# Design review: a nanobody against a DUF4280 domain-containing protein

The target is a DUF4280 domain-containing protein from Streptomycetaceae.

Target sequence: MPLVLAEGAIMQCSHGGQCKLAPGNTAVTVSGKGVLTIGAEAPFTFGSAAAPVPGMIAPCTAMTPGGTPQPCTTTPALPDGLATKLVVGGKPVLLATAHGATASGTGVGTWQITDPGQTFLEAI

Starting nanobody (VHH), numbered sequentially along the chain: QLQLVESGGGLVQAGGSMRLSCAASGSTSGYARGWHRQAPGKQRELVAAIQGPVTLFDDSVKGRFTISRDNTKNTVYLQMNSLKVEDTAVYYCARSRPITDEPDYWGQGTQVTVSS

Co-folded model of the target and the binder:
């Protein structure tokens, strides 16, 4: 069973962007960190080196063909990254398998979870 | 045989507080402990549960109830604050594994009545 995402989980885009996701829903917590539900992952725009965003760990390097920074913006997680048996606040919980598409200055890319933010709670 | 014994229920005015306790008479190591409630004419529903670092709360009690456990006494507590008339129910403590599964042991229940 995949791990549930909690506040502080790390999302990464296919252009090297990394960010921490927040806030979590405290109806379910792991070590005091609320779980993440659909909507925490999208819509989200990664930061660039010139324009960082809250929670940024690494900048997205995507640019238009003309060389202007235009970092990735996420679309919602695909269904295999959502819990079917854990709903919090009326929304499915995000899993460590969560992934989806991005749009940026370079066109279509991807995003995925690299750290679920906790190691105890699993779900399907 | 595991036994779960609830205590602390009774009558309280709306806006008041109450603490329920659930003592276990056998091993609960590696198990989730939790509270469910059943109001008249309704199905038994999860209120809160705890397993290691994980806590669960029903949306209707989030921010008003807290759950804790004392492993040295093998006891789980439900602190209920800002009580509402709709919190009136029989409260059952329970054990499950994993925290999201149906309980395998239940207490006998304790009545909580919230008056306006």
């Amino acid at each position: 069973m995949p791990l549930v995402l909690a506040e502080g989980a790390i999302m990464q885009c296919s252009h090297g962007g990394q960010c921490k996701l927040a806030p979590g829903n405290t109806a379910v917590t792991v070590s005091g960190k609320g779980v993440l539900t659909i909507g925490a992952e999208a819509p989200f725009t990664f930061g660039s080196a010139a324009a960082p965003v809250p929670g940024m760990i690494a900048p997205c390097t995507a640019m238009t063909p003309g060389g202007t920074p235009q970092p990735c913006t996420t679309t919602p997680a695909l269904p295999d990254g959502l819990a079917t048996k854990l709903v919090v606040g009326g929304k499915p919980v995000l899993l460590a398998t969560a992934h989806g598409a991005t749009a940026s200055g370079t066109g279509v890319g991807t995003w995925q979870i690299t750290d679920p933010g906790q190691t105890f709670l699993e779900a399907i | 045989q595991l036994q779960l014994v609830e205590s602390g229920g009774g009558l309280v005015q709306a806006g008041g507080s109450m603490r329920l306790s659930c003592a276990a008479s056998g091993s609960t190591s590696g198990y989730a402990r939790g509270w469910h409630r059943q109001a008249p004419g309704k199905q038994r529903e999860l209120v809160a549960a705890i397993q290691g670092p994980v806590t669960l709360f029903d949306d209707s009690v989030k921010g008003r109830f807290t759950i804790s456990r004392d492993n040295t006494k093998n006891t789980v507590y439900l602190q209920m604050n800002s009580l509402k008339v709709e919190d009136t129910a029989v409260y059952y403590c329970a054990r499950s594994r994993p925290i999201t599964d149906e309980p395998d042991y239940w207490g006998q229940g304790t009545q909580v009545t919230v008056s306006s």

Nothing here has been measured in an assay; all structures and effects on binding are a model's predictions.

## CDR2 along the target's Ala27 to Ser31

Trial 1 makes the edit Pro53Glu in the binder's CDR2. The proline rests against the target's Ser31 and Phe120 and shares a backbone hydrogen bond with Ser31. The variant is predicted to bind worse than the start, which remains the working design. It has no reliable pose, so the cause is uncertain, but a flexible, charged side chain may be a poor substitute for a compact ring beside Phe120.

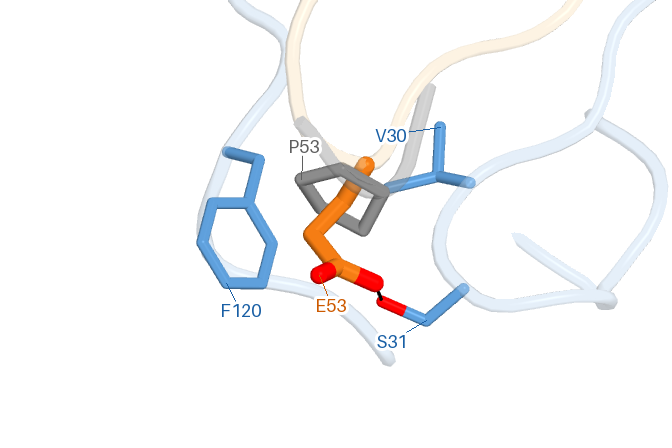
Pro53Glu near the target's Val30, Ser31 and Phe120, with the old side chain in gray, the new one in orange and target residues in blue. Dashes in these pictures mark polar contacts in a single prediction; the discussion ignores those that don't recur across predictions.

Trial 2 combines Leu56Asp/Phe57Arg. The binder's Leu56 lies against the target's Val28, and Phe57 pairs its backbone with the target's Ala27. Together the edits give a design that is predicted to bind worse. Its placement is uncertain and neither edit can be singled out, although a charge next to the nonpolar Val28 is a plausible cost.

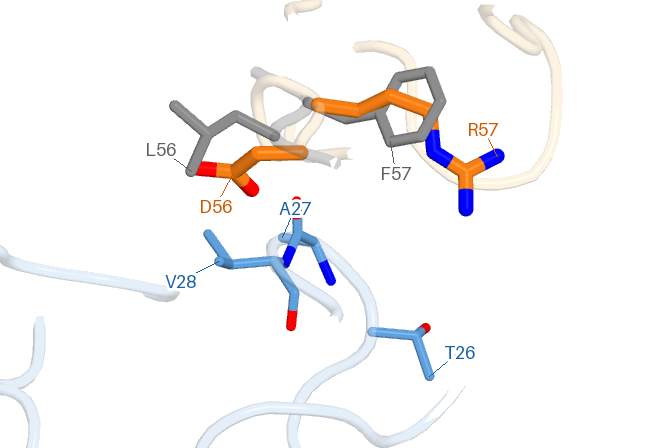
Leu56Asp/Phe57Arg laid onto the earlier design's pose, beside the target's Thr26, Ala27 and Val28.

Trial 3, Pro53Val, exchanges the ring that touches the target's Ser31 and Phe120 for a nonpolar side chain of similar size. This variant is predicted to bind worse. No dependable contacts can be read from it, but the result suggests that being small and nonpolar is not enough here.

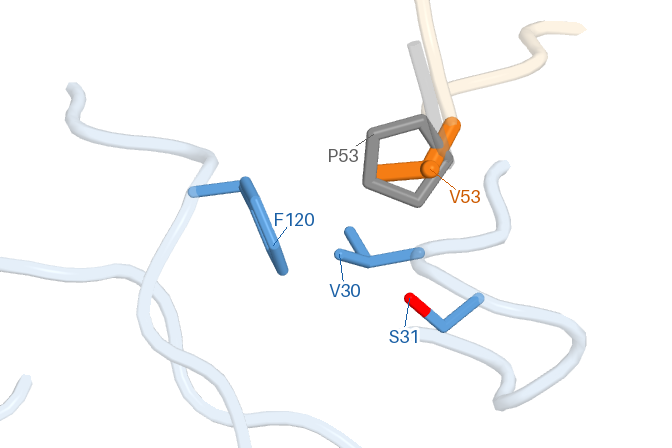
Pro53Val with the target's Val30, Ser31 and Phe120.

In trial 4, Pro53Tyr puts an aromatic residue where the proline meets the target's Ser31 and Phe120. The design is predicted to bind worse, and the model cannot place it with confidence. Tyrosine could in principle stack on a phenylalanine, but it is much larger than proline and does not restrain the backbone in the same way, and either difference may matter.

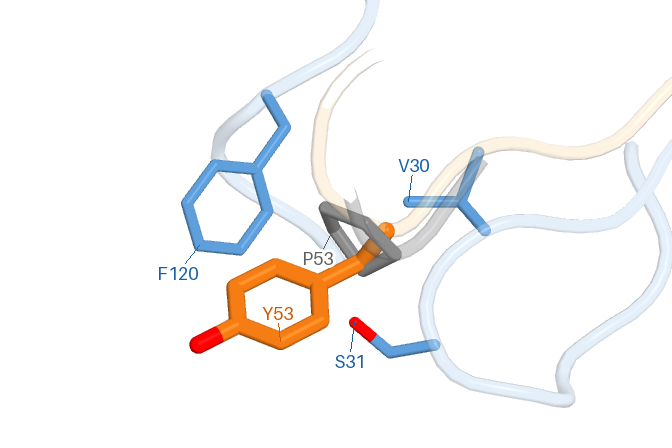
Pro53Tyr beside the target's Val30, Ser31 and Phe120.

## The middle of the CDR2 strand and its neighbours

Trial 5 is Thr55Ile. The binder's Thr55 pairs its backbone with that of Thr29, in a target strand, and also makes a separate hydrogen bond to the same residue. The variant is predicted to bind better and becomes the working design. Ile55 keeps the backbone pairing, loses the other hydrogen bond and gains no new partner, so the contacts do not explain the improvement. One possibility is that isoleucine, which favors an extended backbone, steadies the pairing of the strands.

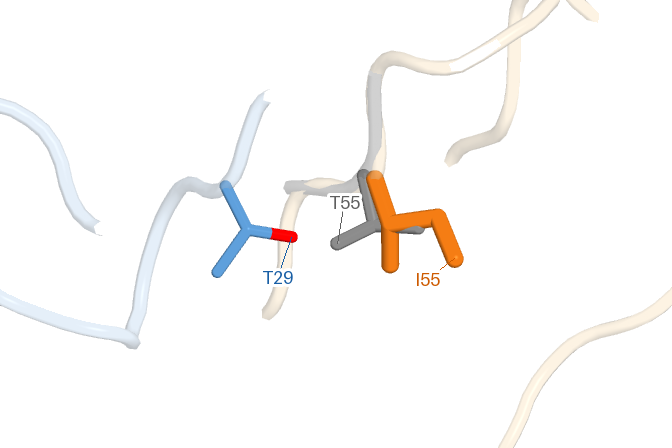
Thr55Ile opposite the target's Thr29.

Trial 6 makes the edit Val54Trp, at a valine that nestles against the target's Val30 and Leu121. The result is predicted to bind far worse than the working design. No trustworthy pose emerges. Since both side chains are hydrophobic, size is the likelier problem: an indole may not fit here without pushing the paired backbones apart.

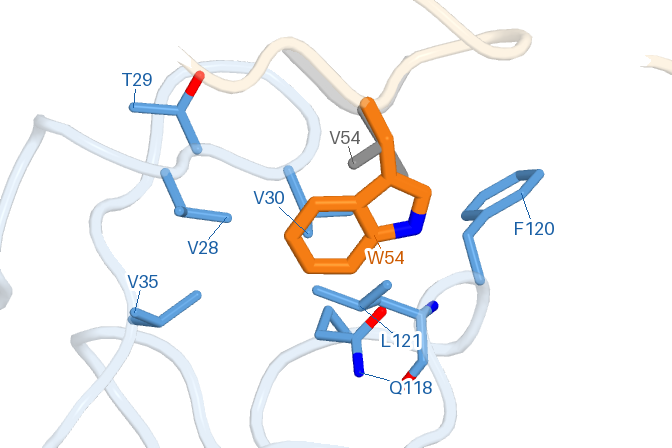
Val54Trp laid onto the earlier design's pose, among the target's Val28, Thr29, Val30, Phe120 and Leu121.

Trial 7 applies Pro53Val with Ile55 in place, again replacing the ring next to the target's Ser31 and Phe120. Against the working design, it is predicted to bind far worse. The binding mode is unresolved, but the gain at position 55 evidently does not make up for losing the proline.

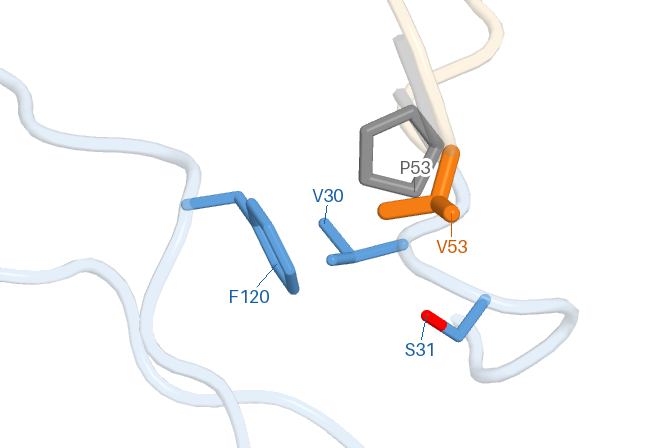
Pro53Val next to the target's Val30, Ser31 and Phe120.

Trial 8, Leu56Ile, replaces the leucine that leans on the target's Val28 with its isomer. This design is predicted to bind better, and the working design now carries Thr55Ile/Leu56Ile. Ile56 touches the same Val28, so no new partner accounts for the gain. Isoleucine branches at the beta carbon, closer to the backbone than leucine does, which may favor the strand shape or fit the valine more snugly.

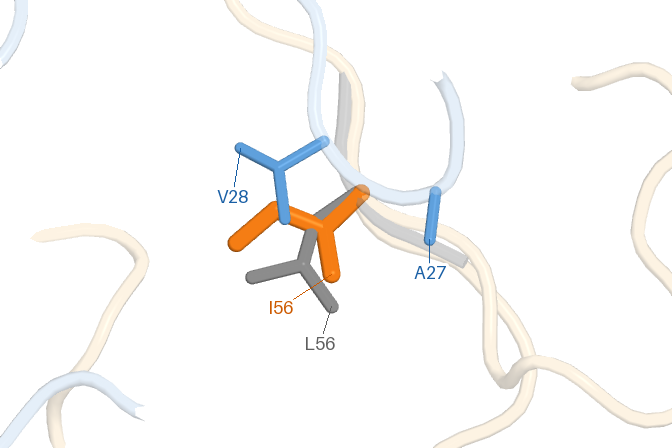
Leu56Ile with the target's Ala27 and Val28.

In trial 9, Ile55Val trims a carbon from the residue whose backbone bonds to the target's Thr29. The variant is predicted to bind about as well, and the working design keeps Ile55. Valine makes the same backbone bond, consistent with a position where the shape of the main chain matters more than the tip of the side chain.

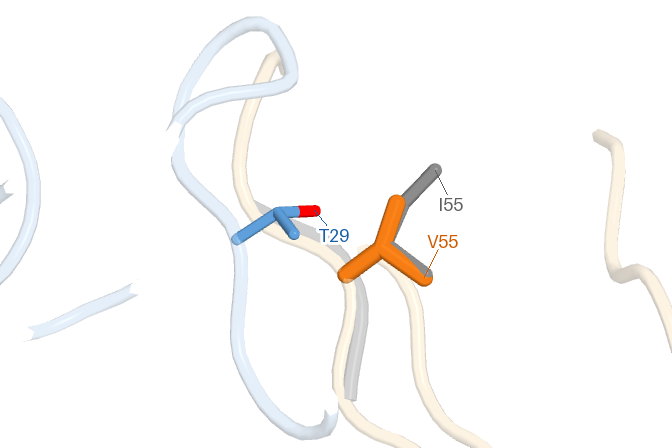
Ile55Val opposite the target's Thr29.

## The patch around the target's Val30, Phe120 and Leu121

Trial 10 combines Val54Tyr/Phe57Tyr. The valine contacts the target's Val30 and Leu121, while the phenylalanine holds the target's Ala27 through a backbone bond. The pair is predicted to bind far worse, with no reliable placement on the target. The edits are not separated, though crowding at position 54 would agree with the result for tryptophan.

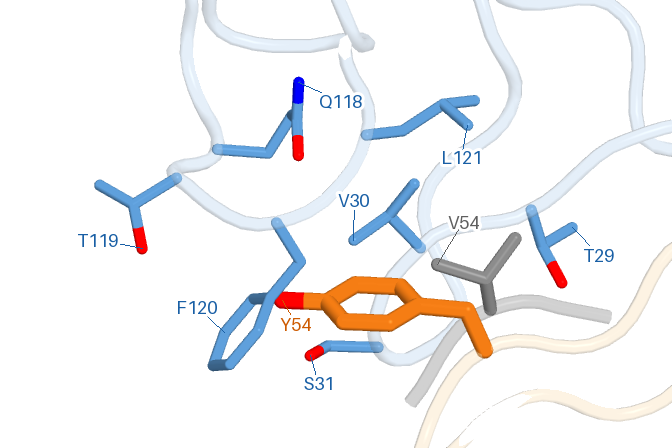
Val54Tyr laid onto the earlier design's pose, near target residues including Val30, Phe120 and Leu121.

Trial 11 is Pro53Ile, which brings a larger aliphatic side chain to the proline's place against the target's Ser31 and Phe120. It is predicted to bind far worse. The pose is too uncertain to give contacts. A residue that suits binder positions 55 and 56 does not suit this one, perhaps because the chain needs proline's particular bend here.

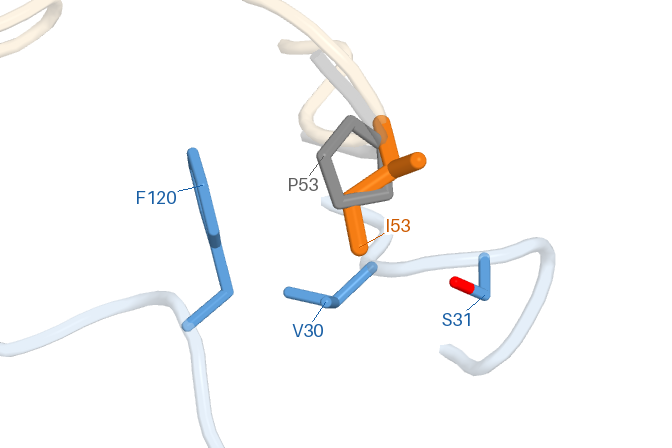
Pro53Ile beside the target's Val30, Ser31 and Phe120.

Trial 12 makes the edits Pro53Tyr/Phe57Tyr, changing the proline at the target's Ser31 and Phe120 along with the residue that bonds to the target's Ala27. This combination is predicted to bind far worse, and no convincing complex is modelled. Pro53Tyr is already unfavorable alone in trial 4, so the result says little about tyrosine at position 57.

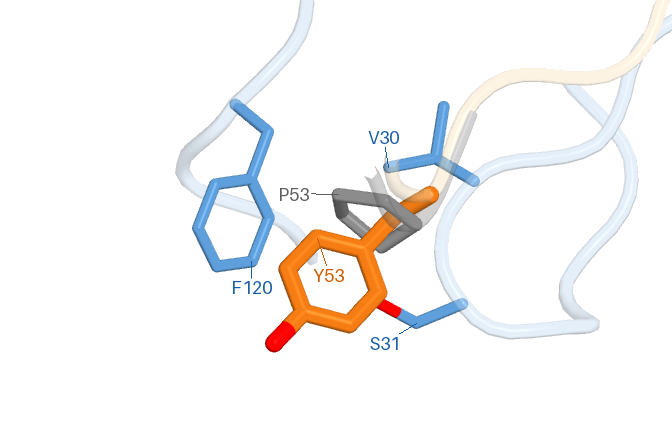
Pro53Tyr with the target's Val30, Ser31 and Phe120.

Trial 13 combines Val54Ile/Ile55Gln. Beforehand, the valine sits against the target's Val30 and Leu121, and the isoleucine pairs its backbone with the target's Thr29. The variant is predicted to bind better, and both edits pass into the working design alongside Ile56. Ile54 keeps the valine's partners and also reaches the target's Phe120, while Gln55 preserves the backbone bond. Fuller coverage of the hydrophobic patch is a plausible reason, but neither edit is tried alone, so the credit cannot be divided.

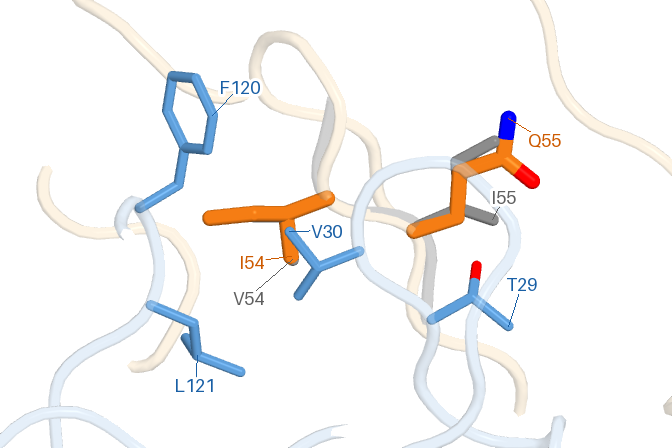
Val54Ile/Ile55Gln with the target's Thr29, Val30, Phe120 and Leu121.

Trial 14, Pro53Gly, removes a ring that now touches the target's Val30 as well as Ser31 and Phe120. Without it, the design is predicted to bind far worse. The model settles on no clear pose. Glycine offers no side chain for packing and frees a backbone that proline restrains, and both losses probably contribute.

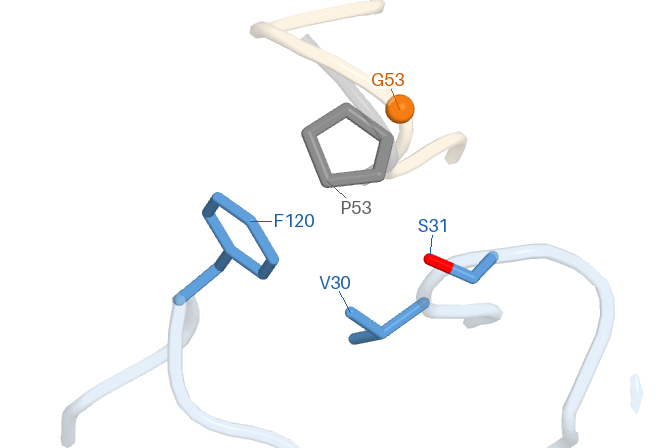
Pro53Gly laid onto the earlier design's pose, by the target's Val30, Ser31 and Phe120.

In trial 15, Ile54Thr alters the residue that spans the target's Val30, Phe120 and Leu121. The threonine variant is predicted to bind worse. It still meets Val30 and Leu121 but no longer reaches Phe120. Threonine keeps the beta branch, so the likely costs are its shorter reach and a hydroxyl group in nonpolar surroundings.

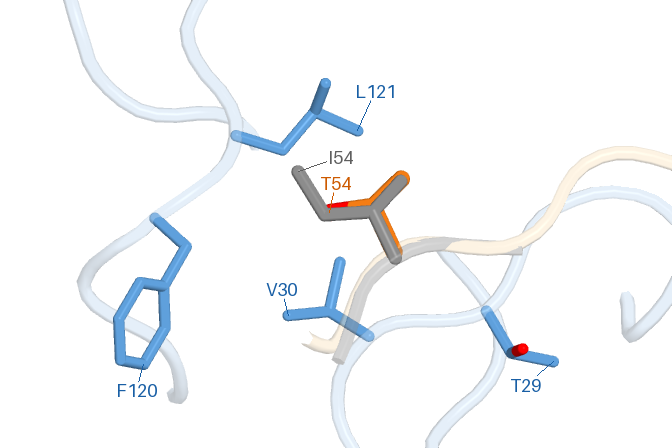
Ile54Thr among the target's Thr29, Val30, Phe120 and Leu121.

Trial 16 makes the edits Pro53Val/Ile54Leu, at neighbours that between them cover the target's Val30, Ser31, Phe120 and Leu121. The design is predicted to bind far worse and cannot be positioned reliably. Pro53Val is unfavorable by itself in trials 3 and 7 and could explain the whole loss, which leaves leucine at position 54 an open question.

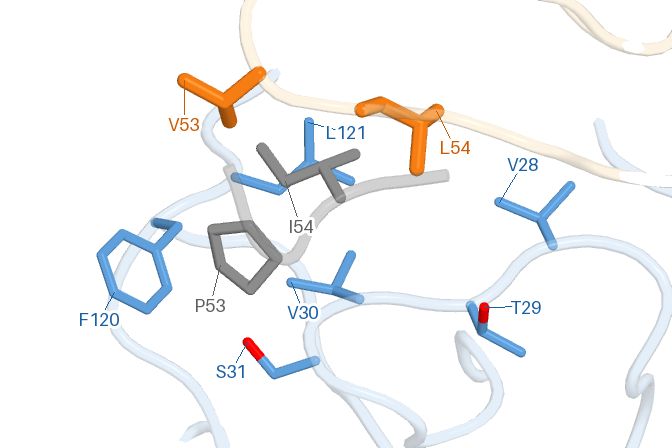
Pro53Val/Ile54Leu with the target's Val28 to Ser31, Phe120 and Leu121.

## The strand opposite the target's Val28 and Thr29

Trial 17, Ile56Leu, restores the starting residue where isoleucine contacts the target's Val28. The reversal is predicted to bind worse, so Ile56 stays. Leucine still touches Val28, and the contacts alone do not distinguish the two. The agreement with trial 8, now with different neighbours, supports the idea that the position of the branch matters.

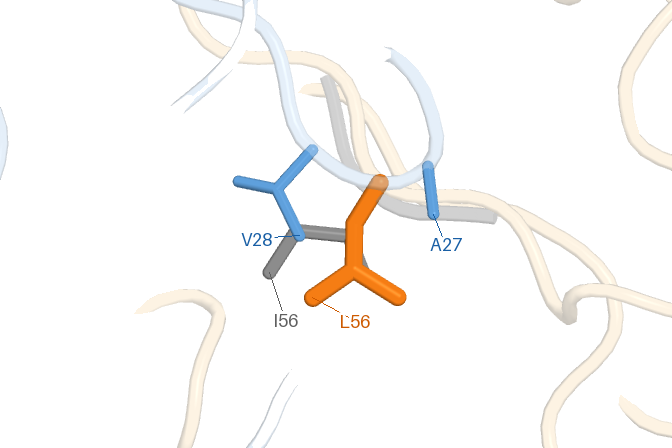
Ile56Leu beside the target's Ala27 and Val28.

Trial 18 is Gln55Gly, at a residue whose only contact is its backbone bond to the target's Thr29. This variant is predicted to bind far worse, and Gln55 is kept. The backbone bond survives, but the binder's adjacent Ile54 loses touch with the target's Val30 and Phe120. Glycine probably loosens the strand, which would mean that a side chain with no target contact of its own can still help to position its neighbour.

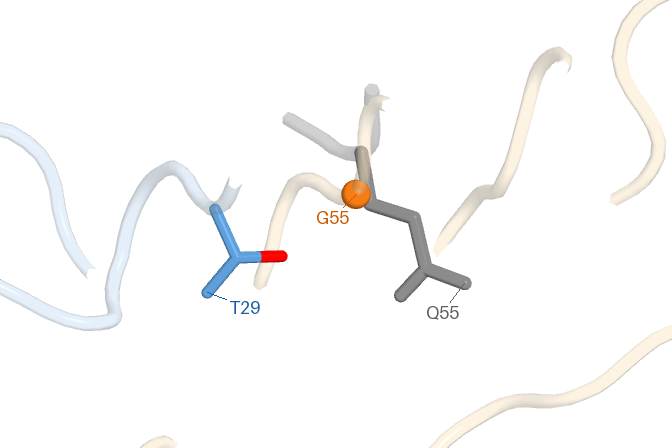
Gln55Gly opposite the target's Thr29.

## The interface as a whole

The best design overall is the working design from trial 13, which differs from the start by Val54Ile/Thr55Gln/Leu56Ile. It is predicted to bind far better than the start, and its interface is modelled with moderate confidence.

Final sequence: QLQLVESGGGLVQAGGSMRLSCAASGSTSGYARGWHRQAPGKQRELVAAIQGPIQIFDDSVKGRFTISRDNTKNTVYLQMNSLKVEDTAVYYCARSRPITDEPDYWGQGTQVTVSS

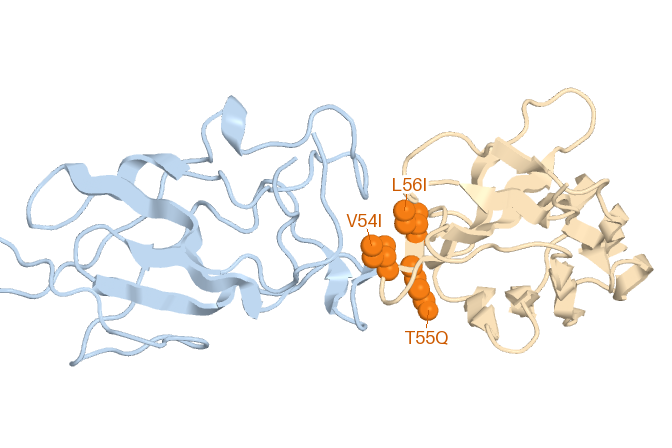
The whole final complex, with the target in pale blue, the binder in pale orange and the side chains that differ from the start as orange spheres.

The predictions favor a binder whose CDR2 residues 53 to 57 run along the target's strand, with backbone hydrogen bonds from positions 53, 55 and 57 to the target's Ser31, Thr29 and Ala27 respectively. At position 53 they favor proline over every replacement tried, whether charged, aliphatic, aromatic or glycine. Position 54 does best with a medium-sized aliphatic residue, with isoleucine reaching the target's Val30, Phe120 and Leu121. At position 56, isoleucine is preferred to leucine against the target's Val28.

Binder position 55 is more permissive: isoleucine and valine perform alike, and glutamine serves alongside Ile54. Phe57 is only ever edited together with another residue, and the framework's Lys62, which rests on the target's Thr26 and Ala27, is never edited, so their side-chain needs remain unknown. The predictions argue against replacing Pro53, against a bulky aromatic or a polar residue at 54, against glycine at 55, and against charging 56 and 57 together.